Designing a minibinder against a bacterial GIY-YIG domain protein

The binder covers a surface of helices and loops on this bacterial GIY-YIG domain-containing protein, where acidic side chains lie among aromatic and aliphatic ones. The binder has 80 residues, and its third helix supplies much of the contact.

Target sequence: MSCYSCCSCECFETPRNFDVSVEAETRFTWRLRDFCHSNIGWYTDRTICDEDLLDDWISKDAFGVYVLWHKDDYCAAHEMFHLRALYVGKGKIGKRLLAHWKNKDFSEEMLVYWTFLELPNRQAKYCEQLLLDTYSVPLNKAETTGELLLCTHLSQFEVD

Starting binder: LIKLFKKLLNSGFDQKILYEEALKYVKESKNPEKAHRLVLLFLNHYRKTEDPDFKEYVKELIDAYYKKKGESSSFEFLFQ

Predicted complex (target, then binder):
Amino acid sequence: MSCYSCCSCECFETPRNFDVSVEAETRFTWRLRDFCHSNIGWYTDRTICDEDLLDDWISKDAFGVYVLWHKDDYCAAHEMFHLRALYVGKGKIGKRLLAHWKNKDFSEEMLVYWTFLELPNRQAKYCEQLLLDTYSVPLNKAETTGELLLCTHLSQFEVD
Amino acid sequence: LIKLFKKLLNSGFDQKILYEEALKYVKESKNPEKAHRLVLLFLNHYRKTEDPDFKEYVKELIDAYYKKKGESSSFEFLFQ
Repeated sequence: MSCYSCCSCECFETPRNFDVSVEAETRFTWRLRDFCHSNIGWYTDRTICDEDLLDDWISKDAFGVYVLWHKDDYCAAHEMFHLRALYVGKGKIGKRLLAHWKNKDFSEEMLVYWTFLELPNRQAKYCEQLLLDTYSVPLNKAETTGELLLCTHLSQFEVD
Repeated sequence: LIKLFKKLLNSGFDQKILYEEALKYVKESKNPEKAHRLVLLFLNHYRKTEDPDFKEYVKELIDAYYKKKGESSSFEFLFQ
């Protein structure tokens, strides 16, 4: 959901480019919004290190594409938080999230959240590459040529 | 619990029954993190299907979640 009509964030103009490519090049039904909102969860020690809770959310065999977000601003007019994408990844989602935590890829002061969509490998490869070709994602070190900011807006309920 | 609800929602099981069981869990549960995740699961399902009848279930679940916590919250923008 974009909130740019009511706040001064200039990064909301980007979803159309991604969706146009998916529509023109594939028969896939997922779109950018699915990666911005699906399966959101806290990236905290209470979730990543609690195997029972994590397995309830992210099956051990779940494979697909995930995005890690930094919660960094608030739009009071819409009661929504602005989240900026930090990293786009592909693979066994729970295992990948745990690896990022163990590697301390984020500052302890950052409020980080994940979203993900389960996808078969061929679709996940396409999706990951299109994201990296479209958006500049600061923690991805290779295979990114994108220049646009990737942002999403989430309600207090979603980030609680 | 969450895995079972996810499977049943994805398979098209009776949505009213799923809503009623989820609502009961939210009102009675002593585990707010699982209640929150359960309601998030329903919200995600609404976003994929955009079914207006299911929208009302999600609104009621969010309302029950906040009532259990003794809070109020605006969530109209969730459905835009």

All structures and binding changes here are computed for each variant, not measured. Swaps are always in the binder, and target residues are labelled as such. Each candidate is built on, and compared with, the working design, the best so far.

1. Would you expect Leu43Ile + Arg47Ser + Ile62Lys to loosen the binder's hold? Prediction: yes, it loosens, and no reliable pose emerges. In helix 3, Leu43 packed on target Phe157 and Glu158, and Arg47 paired with that glutamate. Ile62, in helix 4, also touched target Phe157. Losing a salt bridge and placing charge beside the ring could both hurt.

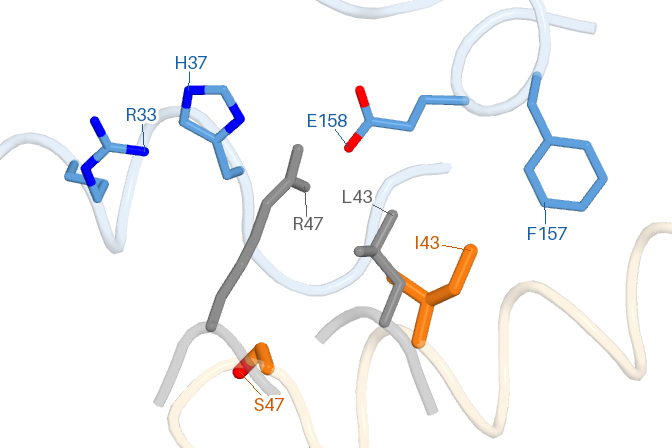
Arg47Ser and Leu43Ile near target Arg33, His37, Phe157 and Glu158, with old side chains gray, new ones orange and target residues blue. Each close-up shows one of several predicted models, with close polar atoms joined by dashes; a bond that most other predictions lack is treated as absent in the text.

2. Could you tell me whether Phe77Pro improves affinity? Prediction: no, affinity is about steady. Near the end of helix 4, Phe77 rested on target His78 and Met80, and proline keeps only the methionine contact. The ring seems dispensable, but the swap is not kept.

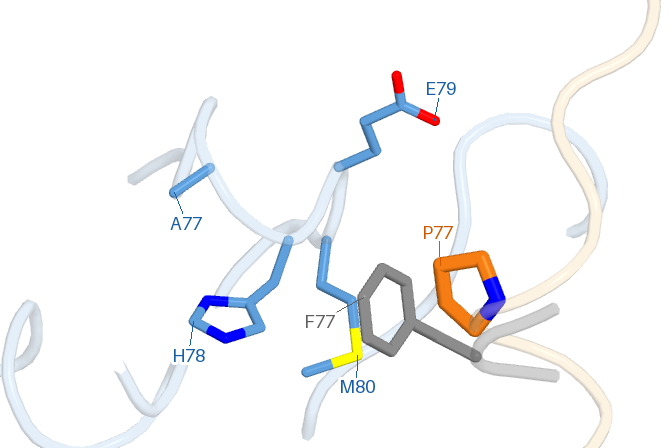
Phe77Pro beside target His78, Glu79 and Met80.

3. Can Asn44Asp be regarded as beneficial for engaging the target? Prediction: yes, it is beneficial. In helix 3, Asn44 only grazed target His37, Ser38 and Asn39, whereas aspartate hydrogen-bonds to the backbone of target Asn39. A carboxylate is a good acceptor for a loop's backbone NH, which may explain the gain. This becomes the working design.

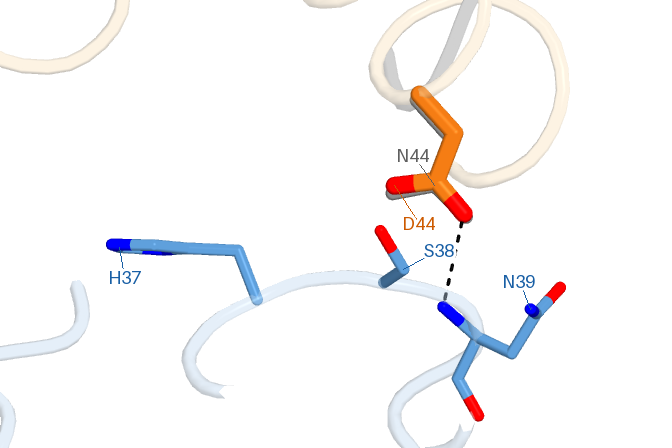
Asn44Asp beside target His37, Ser38 and Asn39.

4. Would you expect Leu1Tyr + Arg37Tyr + Val39Ile to weaken the hold? Prediction: yes, it weakens, with no dependable pose. Leu1 made a backbone hydrogen bond to target Asp56, and Val39 touched target Phe157. Arg37 lay against target Trp57 while bonding to the backbone of target Ile40. A rigid tyrosine may be unable to do both, though no swap is isolated.

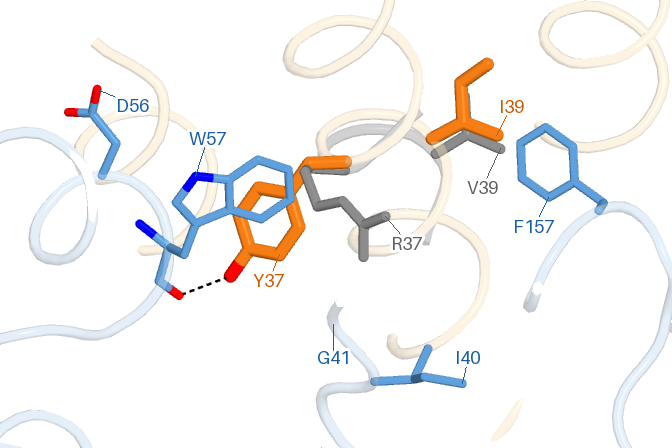
Arg37Tyr and Val39Ile near target Ile40, Trp57 and Phe157.

5. Does Arg37Lys improve affinity? Prediction: no, affinity is roughly unchanged. Lysine still lies against target Trp57 but gives up the bond to target Ile40. Elsewhere, binder Ser74 gains a hydrogen bond to target Glu79, perhaps compensating. The working design keeps arginine.

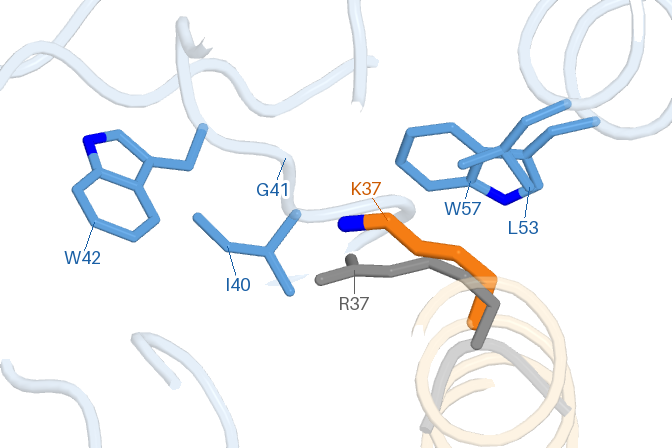
Arg37Lys near target Ile40, Leu53 and Trp57.

6. Can Ile2Val + Arg47Tyr + Ser73Val be considered beneficial? Prediction: no, the set is detrimental. In helix 1, valine loses Ile2's contacts with target Asp56, and binder Lys34 loses its salt bridge to that residue. Tyr47 still touches target His37 but cannot form arginine's salt bridge with target Glu158. Val73's new packing on target Gln156 apparently does not cover these losses.

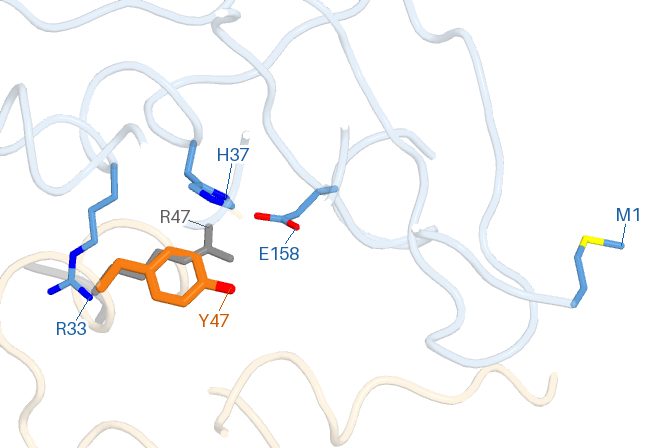
Arg47Tyr near target Arg33, His37 and Glu158.

7. Would you expect Glu33Leu + His36Lys + Arg47Tyr to loosen the hold? Prediction: no, it tightens greatly. Glu33 made little contact, whereas leucine packs on target Asp45 and removes a negative charge near it. Lys36 keeps histidine's bond to the backbone of target Phe157 and adds one to that of target Asp160. Tyr47 trades arginine's salt bridge for a hydrogen bond to target Glu158 and packs on target Arg33 and His37. Tyrosine was also in candidate 6, so its companions seem to matter. All three swaps are carried forward.

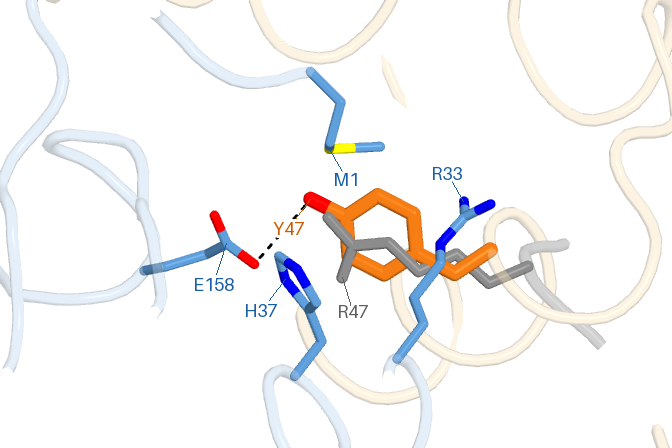
Arg47Tyr with target Arg33, His37 and Glu158.

8. Could you say whether Leu1Asn + Lys36Arg + Leu43Phe improves affinity? Prediction: no, affinity drops sharply, and the binder finds no convincing placement. Leu1 bonded to target Asp56, Lys36 to the backbone of target Phe157 and Asp160, and Leu43 packed on target Glu158. Larger side chains at 36 and 43 may crowd this end of the target.

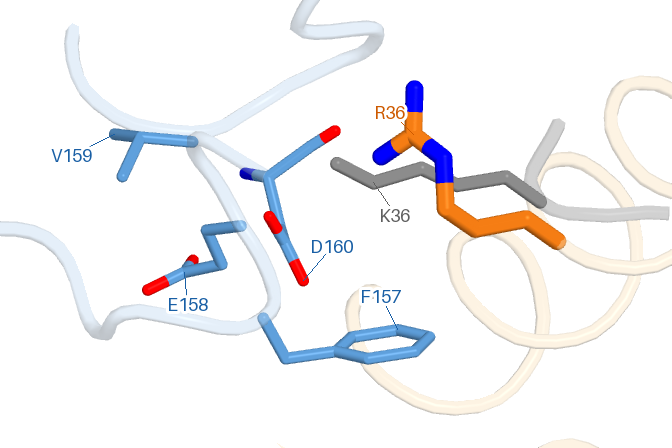
Lys36Arg near target Phe157, Glu158 and Asp160.

9. Is Asp44Asn + Ser74Asn + Phe77Ala beneficial for engagement? Prediction: no, it is strongly detrimental. Asn44 keeps the bond to target Asn39 and adds one to target Ser38, while Asn74 and Ala77 gain contacts with target Glu79 and Met80. These changes do not explain the decline. Losing aspartate's charge might, as might the vanished salt bridge between binder Lys34 and target Asp56.

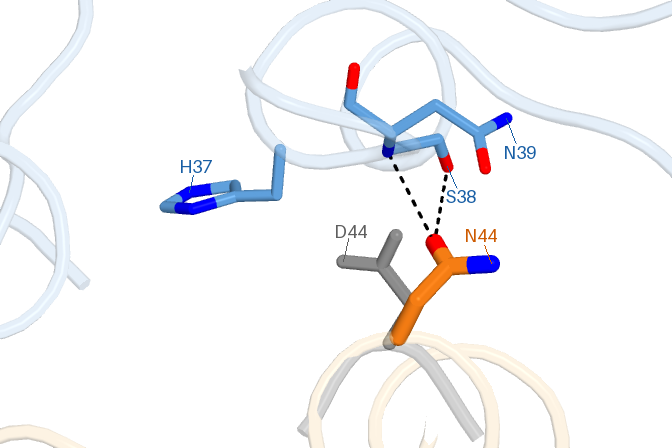
Asp44Asn beside target His37, Ser38 and Asn39.

10. Would you expect Val39Ile + Leu43Lys + Ser74Asn to loosen the hold? Prediction: no, it tightens. Like leucine, Lys43 packs on target Glu158, but it adds a salt bridge there and a hydrogen bond to the backbone of target His37. Binder Tyr47 lets go of that glutamate. Ile39 touches target Phe157 as valine did, and position 74 still has no lasting contact. Lysine is the likeliest contributor, though untested alone. This becomes the working design.

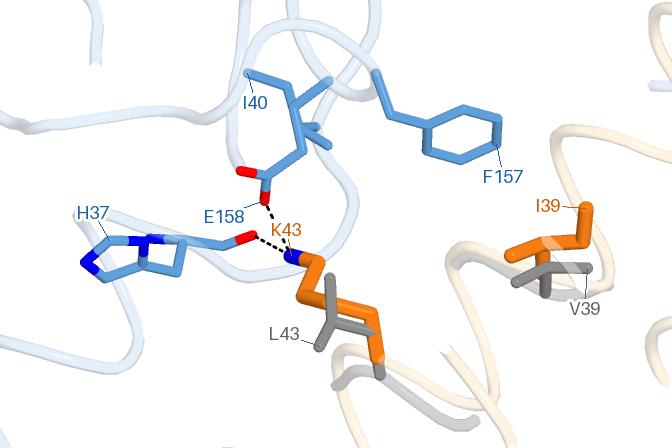
Leu43Lys and Val39Ile near target His37, Phe157 and Glu158.

11. Does Arg37Lys improve affinity in this setting? Prediction: no, affinity drops. Lysine keeps contact with target Ile40 and Trp57 and gains a salt bridge to target Asp45. However, it loses arginine's packing on target Leu53, and binder Leu40 leaves target Ile40. Arginine lacked that Leu53 contact when candidate 5 was tried, which may be why the swap was neutral then.

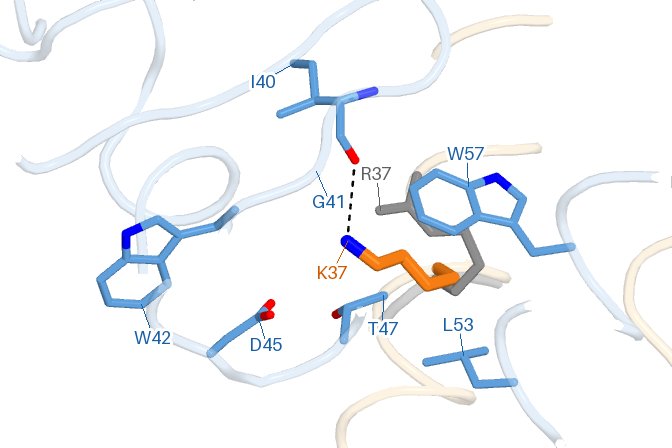
Arg37Lys near target Ile40, Asp45, Leu53 and Trp57.

12. Can Lys7Glu + Leu33Glu + Asp44Asn be regarded as beneficial? Prediction: no, it is highly detrimental. Position 7 stays out of steady contact. Glu33 exchanges packing on target Asp45 for a salt bridge with target Arg46, and Asn44 bonds to target Ser38 and Asn39. Meanwhile, binder Arg37 loses target Leu53 and binder Lys43 loses its bond to target His37. Undoing two earlier swaps may unsettle helix 3.

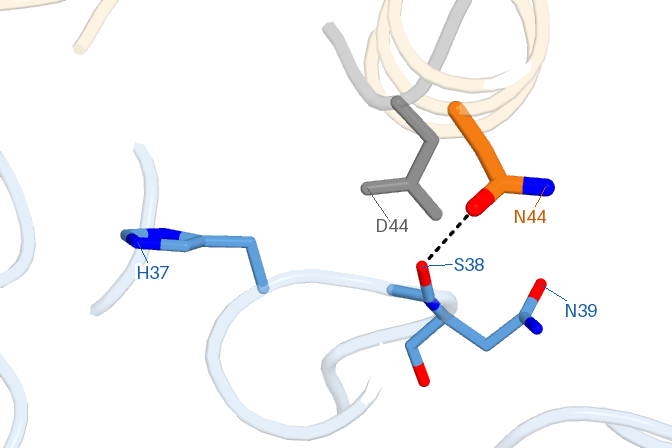
Asp44Asn with target His37, Ser38 and Asn39.

13. Would you expect Lys36Arg + Lys43Pro + Tyr46Phe to weaken the hold? Prediction: yes, severely, and no credible pose remains. Tyr46 had no steady contact, but both lysines bonded to the target's backbone. Proline cannot replace the salt bridge to target Glu158 and probably distorts helix 3.

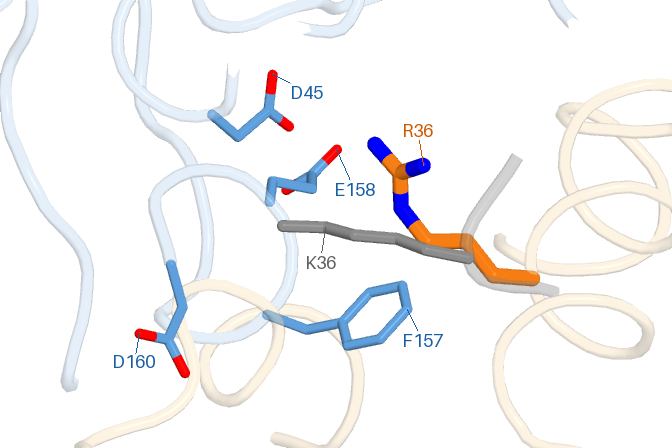
Lys36Arg, laid onto the working design's pose, near target Phe157, Glu158 and Asp160.

14. Could you tell me whether Leu1Asp + Asp44Gly + Tyr65Trp improves affinity? Prediction: no, affinity falls steeply, with the pose left uncertain. Glycine removes the side chain that engaged target Ser38 and Asn39. Asp1 would put like charge near target Asp56, and tryptophan adds bulk where Tyr65 met target Phe157. Any of these could contribute.

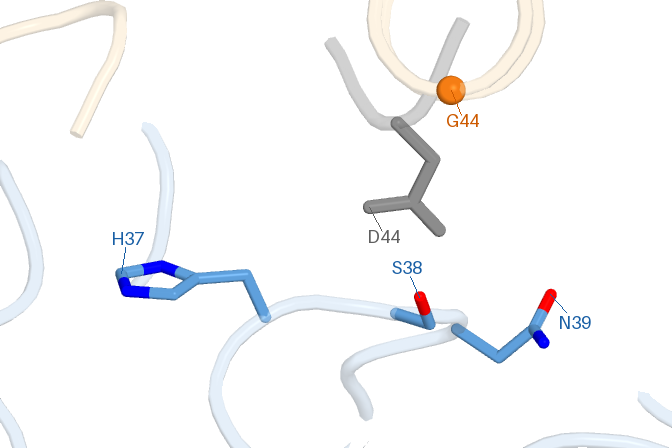
Asp44Gly beside target His37, Ser38 and Asn39.

15. Can Leu33Ile + Lys36Leu + Arg37Tyr be considered beneficial? Prediction: no, it is very detrimental, yielding no trustworthy pose. Leu33 packed on target Asp45, while Lys36 and Arg37 donated hydrogen bonds to the target's backbone. Leucine's side chain cannot donate, and tyrosine appears in a declining candidate again, suggesting that these positions suit flexible donors.

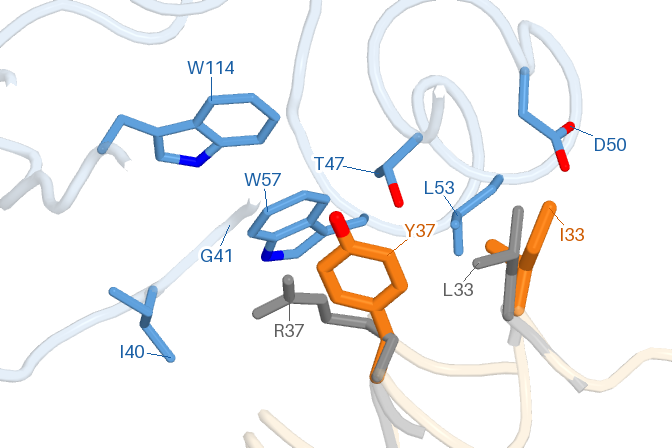
Arg37Tyr and Leu33Ile, laid onto the working design's pose, near target Ile40, Leu53 and Trp57.

16. Would you expect Leu33Trp + Lys36Arg + Tyr66Leu to loosen the hold? Prediction: yes, it loosens greatly. Trp33 leaves target Asp45 for target Thr47, Leu53 and Trp57, possibly displacing binder Arg37, which loses target Leu53. Arg36 bonds to the backbone of target Glu158 instead of Asp160. Leu66 gives up both tyrosine's packing on target Phe157 and its hydrogen bond to target Asp160.

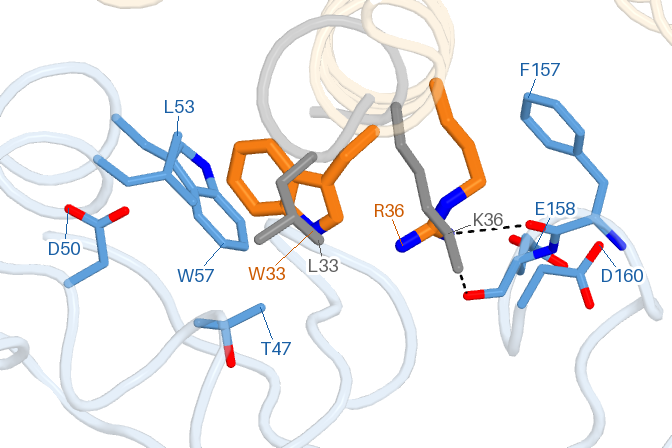
Lys36Arg and Leu33Trp near target Leu53, Trp57, Phe157 and Asp160.

17. Does Arg37Lys + Tyr65Trp + Tyr66Phe improve affinity? Prediction: no, affinity drops a long way. Lys37 pairs with target Asp45 but loses target Ile40 and Leu53. Both new rings still pack on target Phe157, yet Phe66 lacks the hydroxyl that bonded to target Asp160. The decline exceeds that of Arg37Lys alone, so the aromatic swaps probably add to it.

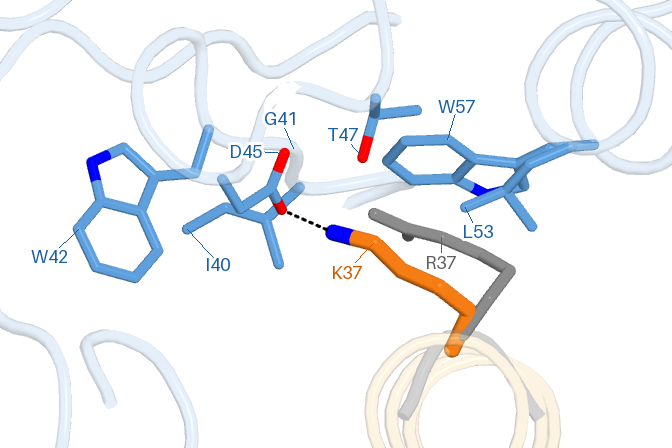
Arg37Lys with target Ile40, Asp45, Leu53 and Trp57.

The best design is candidate 10, predicted to bind far better than the start. It carries Glu33Leu + His36Lys + Val39Ile + Leu43Lys + Asn44Asp + Arg47Tyr + Ser74Asn.

Final binder: LIKLFKKLLNSGFDQKILYEEALKYVKESKNPLKAKRLILLFKDHYYKTEDPDFKEYVKELIDAYYKKKGESSNFEFLFQ

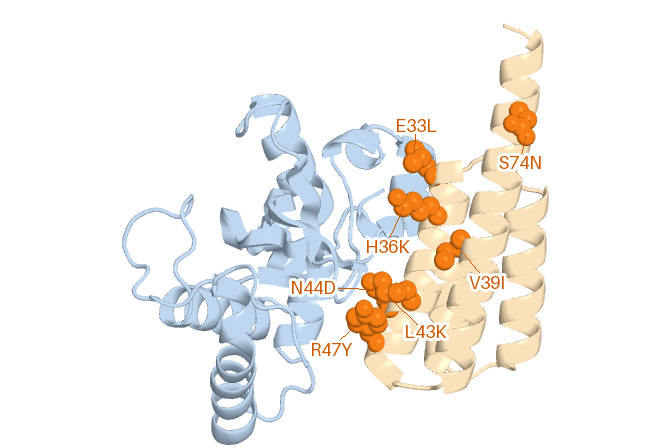
The final complex, target pale blue and binder pale orange, with side chains that differ from the start as orange spheres.

The predictions favor surrounding target Phe157 with hydrophobic and aromatic side chains at binder positions 39, 40, 62, 65 and 66, with Tyr66 also bonding to target Asp160. They favor lysines at 36 and 43 for the acidic end of the target, and Arg37 against target Leu53 and Trp57. Asp44 suits the loop at target Asn39, Leu33 sits on target Asp45, and Tyr47 covers target Arg33 and His37. The binder's first residues and Lys34 hold target Asp56.

The predictions disfavor neutralizing Asp44, replacing Arg37, putting arginine at 36, removing Tyr66's hydroxyl, or placing proline within helix 3. Most of this evidence comes from combined swaps, and only the preferences for Asp44 and Arg37 rest on single ones.